The starting design is an antibody Fv modelled against an acyl carrier protein from Bdellovibrionota.

Target: MVQEELISKINVTLSEEFELPIEKLTSEAHLVDDLGLDSLDAVDMLVHIEDELGMKLDVEKVQHARTLGDIYKLIGEVSSDSN

Starting design: VH: EVKLEESGGGLVQPGGSMKLSCVASGFDKDYYHMNWVRQSPEKGLEWVAEISTGSNRGVTYYAESVKGRFTISSDKSKRSVYLQMNNLRAEDTGIYFCSLQTRLSFYWGQGTLVTVSS VL: QAVVTQESALTTSPGETVTLTCRSSTGAVTTFGVVNWVQEKPDHLFTGLIGGTSNRLPGVPARFSGSLIGDKAALTITGAQTDDEAIYFCALRLLPSTVFGGGTKLTVL

Predicted starting complex, target first:
């Protein structure tokens, strides 16, 4: 799956599940300050992305993410490392 | 209407084991957060464990006082959450509640009493 | 370890506005830390009131509202009723744990 396809699927999922305008979902968007996500949303985001993409993410790395771009990077790393 | 029903409490000796269950009815979302919370006269309300569920796995968190002894798990097909409690201590005595949270909902059960006494 | 502090008791009268507060020992309460408010009535009957700091849950009367005030979380009851006499707990989700306050006994006279 190409990186743009992954990003598009993630953004549609986030827009639908967290009621976020799709135009706000950019690599530079700060998860807390720009998107208003709280600590419960952080765990919800992790499990939604895992289910949508069929992958397993490191909870601690997701918790350290600051921007949506950080999330895209983590997903890209898992996708390229999958067996 | 959402209802949570706990079961499995009772009397147990220190060092023993017990499994609590929580069944959710009237709830049909795939993504939710289940917690176990206990109440005792000495400590009031104390959070015990959380499972945040997805289709394939749950992400779990535990209070420091129960790590290594308690395990939270879920069975989505039975709409159930469990708390396996091992190596029980007197200080684990209390009324155990399950609670269910989503972005827009926060429900509590009626509780099940766990008494750890020699 | 974090400690969550609430007033031990407050007294109000029917029709008055009362505000209960919830403070964290680790610093200011923010929207990132999920703030939940729960009402306890006899015998151990718990009802969720507010989730996610300010979201009033279905079936909860509109006189209950949640907010952040300064460094604290707050539950405000606008126009208190005698039936609001109860113990009110806040809980803060301070990953990797959740911490409950000691509860506020609200008396409505």
């Amino acid at each position: 799956m190409v990186q743009e396809e992954l990003i598009s699927k993630i953004n549609v999922t986030l827009s639908e599940e967290f009621e976020l305008p799709i135009e706000k979902l950019t690599s530079e968007a700060h998860l807390v300050d720009d998107l208003g996500l709280d600590s419960l949303d952080a765990v919800d985001m992790l499990v939604h992305i895992e289910d949508e993409l069929g992958m397993k993410l490191d909870v601690e790395k997701v918790q350290h993410a600051r921007t949506l771009g950080d999330i895209y990077k983590l997903i890209g790393e898992v996708s390229s490392d999958s067996n | 209407e959402v209802k949570l029903e706990e079961s499995g409490g009772g009397l147990v000796q220190p060092g023993g084991s017990m499994k609590l269950s929580c069944v959710a009815s009237g709830f049909d979302k795939d993504y939710y957060h289940m917690n176990w919370v206990r109440q005792s006269p000495e400590k009031g309300l104390e959070w015990v464990a959380e499972i945040s569920t997805g289709s394939n796995r749950g992400v779990t968190y535990y209070a420091e006082s129960v790590k290594g002894r308690f395990t939270i798990s879920s069975d989505k097909s039975k709409r159930s959450v469990y708390l396996q409690m091992n190596n029980l201590r007197a200080e684990d005595t209390g009324i155990y509640f399950c609670s269910l949270q989503t972005r827009l909902s926060f429900y509590w059960g009626q509780g099940t009493l766990v008494t750890v006494s020699s | 370890q974090a400690v969550v502090t609430q007033e031990s008791a407050l007294t109000t009268s029917p029709g008055e506005t009362v505000t209960l507060t919830c403070r964290s020992s680790t610093g200011a309460v923010t929207t990132f830390g999920v703030v939940n408010w729960v009402q306890e009535k006899p015998d151990h009957l718990f009802t969720g009131l507010i989730g996610g700091t300010s979201n009033r849950l279905p079936g909860v009367p509109a006189r209950f509202s949640g907010s952040l005030i300064g460094d604290k979380a707050a539950l405000t009851i606008t126009g208190a009723q005698t039936d609001d006499e109860a113990i009110y707990f806040c809980a803060l989700r301070l990953l990797p744990s959740t911490v409950f306050g000691g509860g506020t006994k609200l008396t409505v006279l």

Heavy-chain (HC) and light-chain (LC) residues are numbered sequentially along each chain, and residues without a chain label belong to the target. The structures here are computed, and the outcomes rest on predictions, with no affinity measured.

The Fv sits on an acidic, largely helical face. The HC follows the helix from L40 to D51, pairing its charged and polar side chains with D41, D44, E50 and D51 while covering L40, V43 and V47. The LC gathers around D38 and S39, where that helix begins. Each mutant is made from, and compared with, the best design so far, the incumbent.

## Mutant 1

N to R at HC position 56, with L to I at LC position 95, is predicted to bind far worse. HC N56 hydrogen-bonds to D51, and LC L95 rests against S39. Arginine suits an acid in charge but may be too long here. No reliable pose emerges, so the new contacts are unknown.

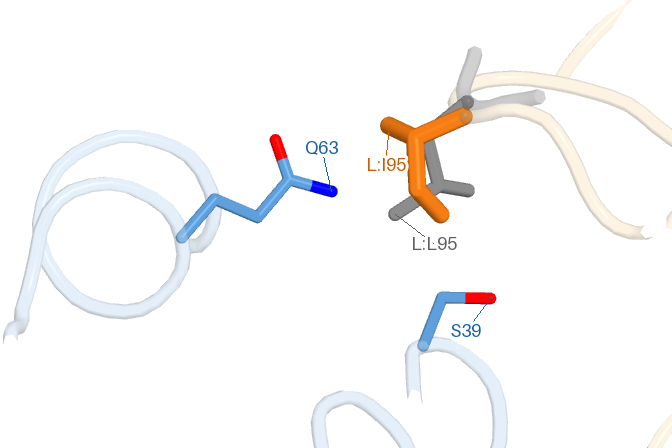
LC L to I at position 95 near S39 and Q63, overlaid on the incumbent's pose, with the old side chain gray, the new orange and target residues blue. Each close-up shows one of several predicted models, with close polar atoms joined by dashes; the text counts only contacts that most of the models share.

## Mutant 2

N to D at HC position 56, F to I at LC position 32 and L to V at LC position 95 score far below the incumbent. The pose is uncertain, but aspartate would plausibly repel D51, and both LC replacements leave less side chain to cover the region around S39.

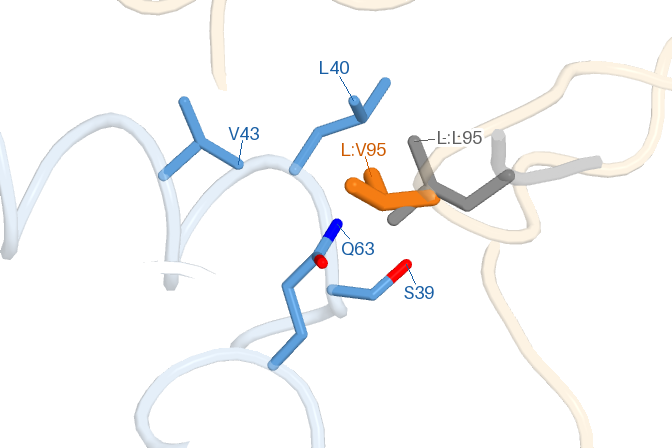
LC L to V at position 95, with S39, L40, V43 and Q63.

## Mutant 3

With V to A at HC position 59 and Q to K at HC position 101, predicted binding is much weaker. The original residues touch hydrophobic groups: HC V59 meets target V43 and V59, and HC Q101 meets L40. Shrinking one and charging the other could spoil that packing, though no dependable model confirms it.

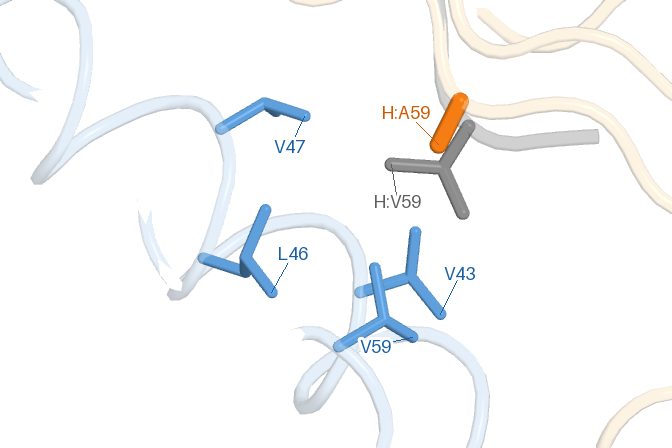
HC V to A at position 59, overlaid near target V43, L46, V47 and V59.

## Mutant 4

Three HC replacements, Y to R at position 31, H to R at position 33 and R to K at position 57, are predicted to bind far more weakly. The mutant cannot be placed reliably. The two rings it removes lie along the helix and hydrogen-bond to D51 and D44, a fit that extra positive charge apparently cannot replace.

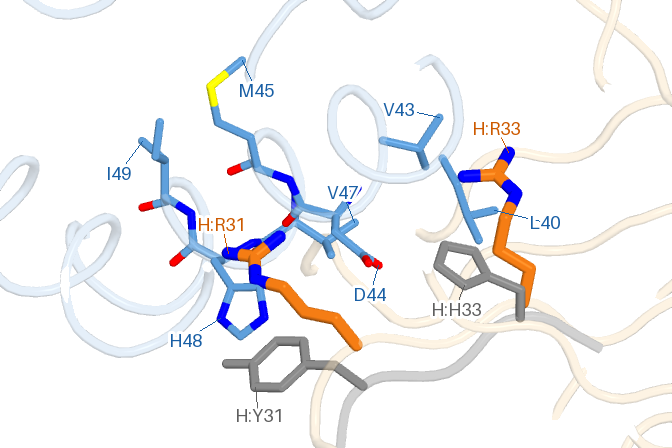
HC Y to R at position 31 and H to R at position 33, overlaid near L40, V43, D44, V47 and H48.

## Mutant 5

S to T at HC position 55, with R to K at LC position 93, scores below the incumbent. Threonine preserves the hydrogen bonds to D51. Lysine still meets S39 and L40, but bonds to S39 through its own backbone, and arginine's side-chain bonds are gone. Elsewhere, HC R57 loses K56 and the L57 backbone, while HC V59 gains L46 and V47. Neither replacement can be singled out.

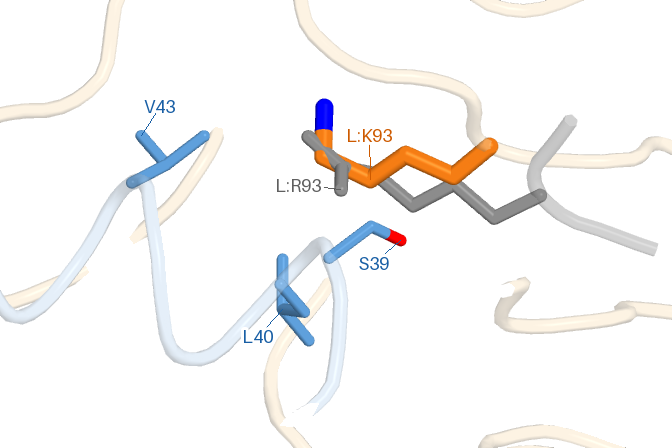
LC R to K at position 93, with S39, L40 and V43.

## Mutant 6

Combining S to T at HC position 55, L to S at HC position 104 and F to L at LC position 32 gives far worse predicted binding, with no settled pose. HC L104 has no steady target contact, whereas the LC F32 ring covers V32, D38 and S39. Leucine may be a poor substitute for that broad surface.

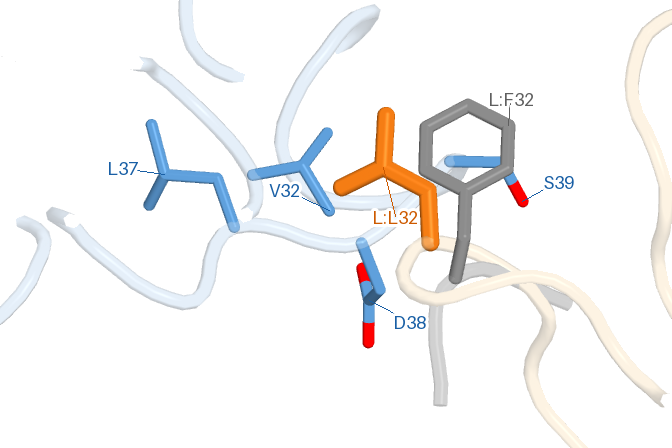
LC F to L at position 32, overlaid near V32, L37, D38 and S39.

## Mutant 7

Y to H at HC position 31, V to L at HC position 59 and L to F at LC position 95 score far below the incumbent. Histidine may fall short of tyrosine's reach to D51, and the larger residues may crowd the packing at V43 and S39. The model is too uncertain to distinguish these explanations.

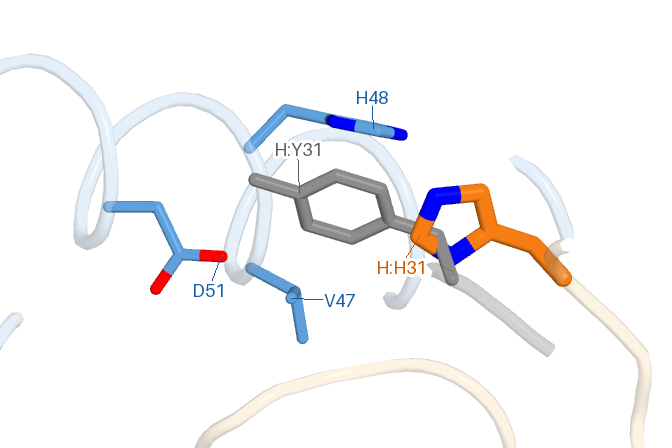
HC Y to H at position 31, with V47, H48 and D51.

## Mutant 8

The pair Y to V at HC position 31 and V to T at HC position 59 is predicted to bind much more weakly. Valine cannot supply tyrosine's hydrogen bond to D51, and threonine brings a hydroxyl toward target V43 and V59. Either could explain the lack of a convincing pose.

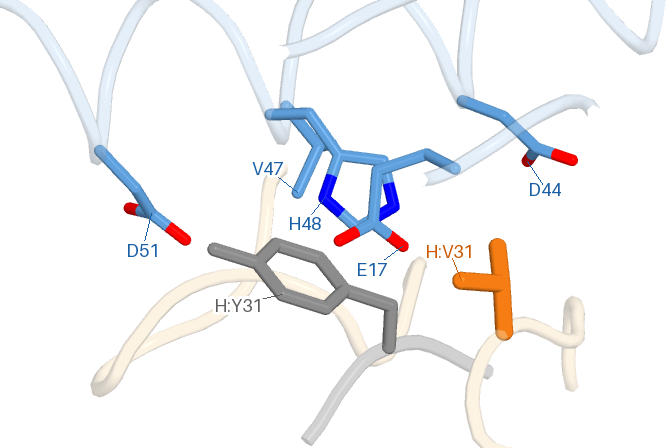
HC Y to V at position 31, with D44, V47, H48 and D51.

## Mutant 9

N to R at HC position 56, now with R to H at HC position 57, is predicted to bind far worse. HC R57 forms a salt bridge with E50, which a shorter, mostly neutral histidine is unlikely to keep. The pose is unresolved, and the arginine shared with mutant 1 is also a suspect.

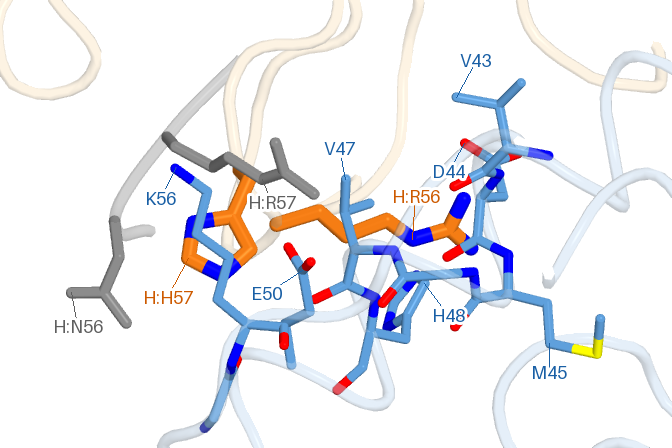
HC N to R at position 56 and R to H at position 57, overlaid near V47, E50 and K56.

## Mutant 10

H to N at HC position 33 and S to Y at HC position 55 put this mutant far below the incumbent's score. No trustworthy pose results. Asparagine offers less surface to L40 and V43, and tyrosine may not fit where serine approaches D51 closely.

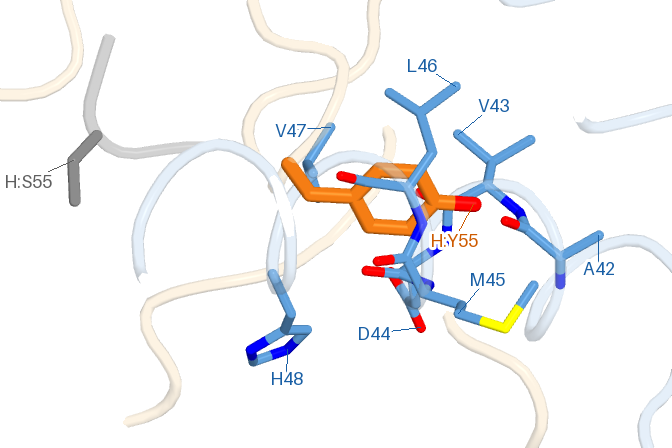
HC S to Y at position 55, overlaid near V43, D44, V47 and H48.

## Mutant 11

R to S at HC position 103, with T to V at LC position 31, is predicted to bind more weakly. The Fv adopts a different pose. HC R103 packed on F18 and paired with D41, but the serine hydrogen-bonds to S39. LC position 31 moves from grazing D38 to touching target V59. The lost salt bridge may have helped hold the original orientation.

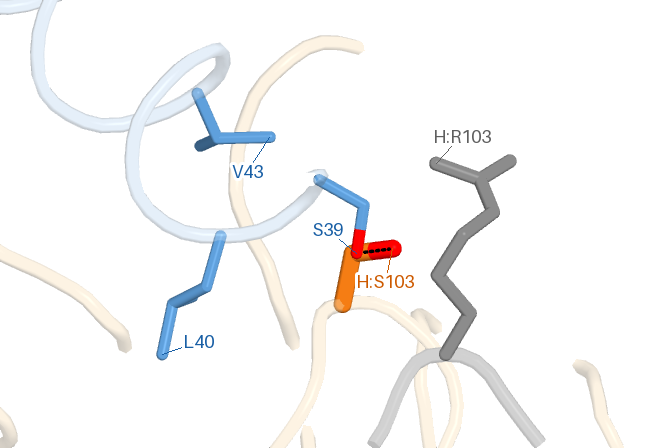
HC R to S at position 103, with the old binder overlaid on the new pose near S39, L40 and V43.

## Mutant 12

Three LC replacements, T to S at position 31, F to L at position 32 and V to L at position 34, score far below the incumbent. All alter the loop beside D38, including LC V34's packing on L40. The new contacts cannot be read reliably, but loss of the aromatic ring recurs from mutants 2 and 6.

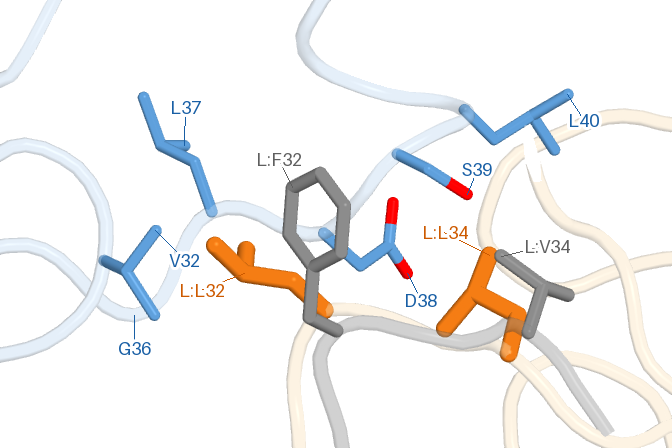
LC F to L at position 32 and V to L at position 34, overlaid near V32, D38, S39 and L40.

## Mutant 13

S to T at HC position 55, with F to L at LC position 32, is predicted to bind far worse. The pose is again uncertain, so mutant 6 did not need its HC position 104 replacement to fare badly. Since the threonine kept its D51 bonds in mutant 5, the missing ring is the likelier cause.

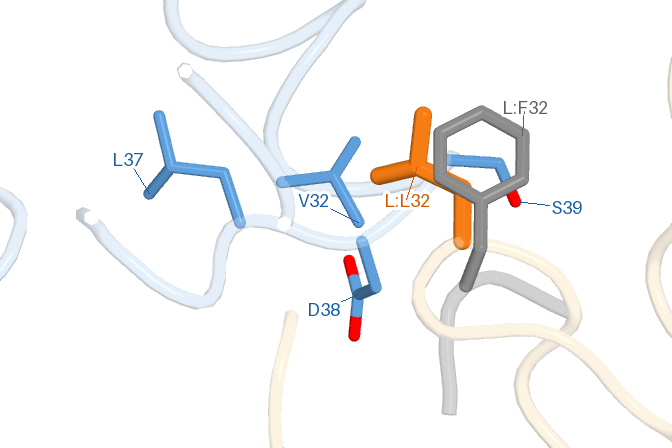
LC F to L at position 32, overlaid beside V32, L37, D38 and S39.

## Mutant 14

F to W at LC position 32, V to L at LC position 34 and R to K at LC position 93 are predicted to bind more tightly, and all are carried forward. Tryptophan keeps phenylalanine's contacts, including the backbone bonds to S39, extends to L37, A42 and Q63, and hydrogen-bonds to Q63. Leucine still covers D38 and L40, and lysine sits as in mutant 5.

Elsewhere, HC R103 gains a salt bridge with D38, while HC Y31 lets go of V47 and D51. The larger ring, with its NH donor, is a plausible source of the gain, but it is not tested alone.

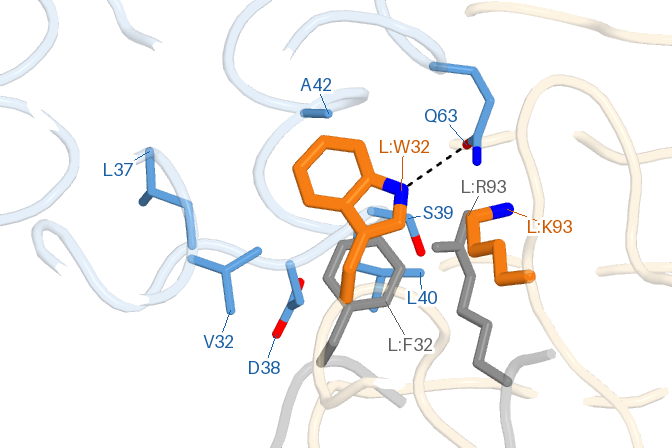
LC F to W at position 32 and R to K at position 93, with V32, D38, S39, L40, A42 and Q63.

## Mutant 15

E to F at HC position 50, with L to Y at LC position 95, scores far below the new incumbent. HC E50 only brushes V43, while LC L95 now fits against target S39, V59 and Q63. Added rings may overfill this space, although there is no credible pose to check.

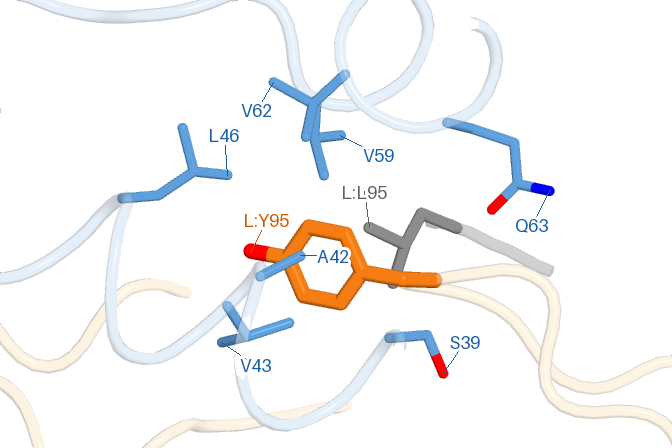
LC L to Y at position 95, overlaid near target S39, V43, V59 and Q63.

## Mutant 16

R to K at HC position 103, with L to Y at LC position 94, is predicted to bind better, and both are kept. Where the incumbent's arginine pairs with D38, lysine bridges D38 and D41 and lays its chain against L40. Tyrosine turns a glancing touch on Q63 into packing. LC K93 loses its backbone bond to S39, and HC S55 gains one to D51. Either replacement could contribute to the improvement.

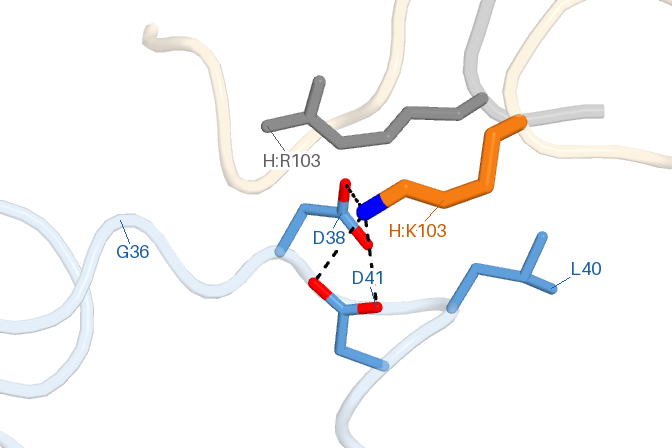
HC R to K at position 103, with G36, D38, L40 and D41.

## What the target wants

Mutant 16 is the best design overall, scoring far above the start with a confidently modelled interface.

Final design: VH: EVKLEESGGGLVQPGGSMKLSCVASGFDKDYYHMNWVRQSPEKGLEWVAEISTGSNRGVTYYAESVKGRFTISSDKSKRSVYLQMNNLRAEDTGIYFCSLQTKLSFYWGQGTLVTVSS VL: QAVVTQESALTTSPGETVTLTCRSSTGAVTTWGLVNWVQEKPDHLFTGLIGGTSNRLPGVPARFSGSLIGDKAALTITGAQTDDEAIYFCALKYLPSTVFGGGTKLTVL

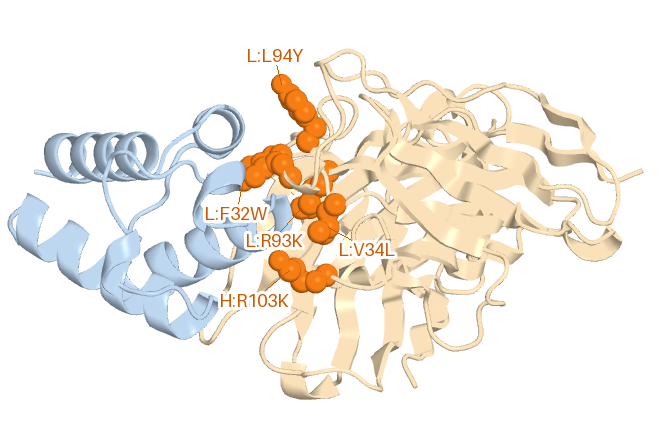
The final complex, with the target pale blue, the binder pale orange and side chains that differ from the start as orange spheres.

The predictions favor a large aromatic at LC position 32, with tryptophan spanning V32, S39 and Q63, and a positive residue at HC position 103, with lysine reaching D38 and D41. They retain HC H33 for D44, small polar HC S55 and N56 for D51, and HC R57 for E50. Between these polar anchors, LC L34, LC K93 and HC Q101 cover L40, HC V59 and Y61 cover target V43, V47 and V59, and LC Y94 and L95 meet Q63.

They disfavor designs with an aliphatic residue at LC position 32, a charge at HC position 56, a ring at LC position 95 or added positive charge in place of fitted packing. Every mutant combines replacements, so these preferences remain inferences about individual positions.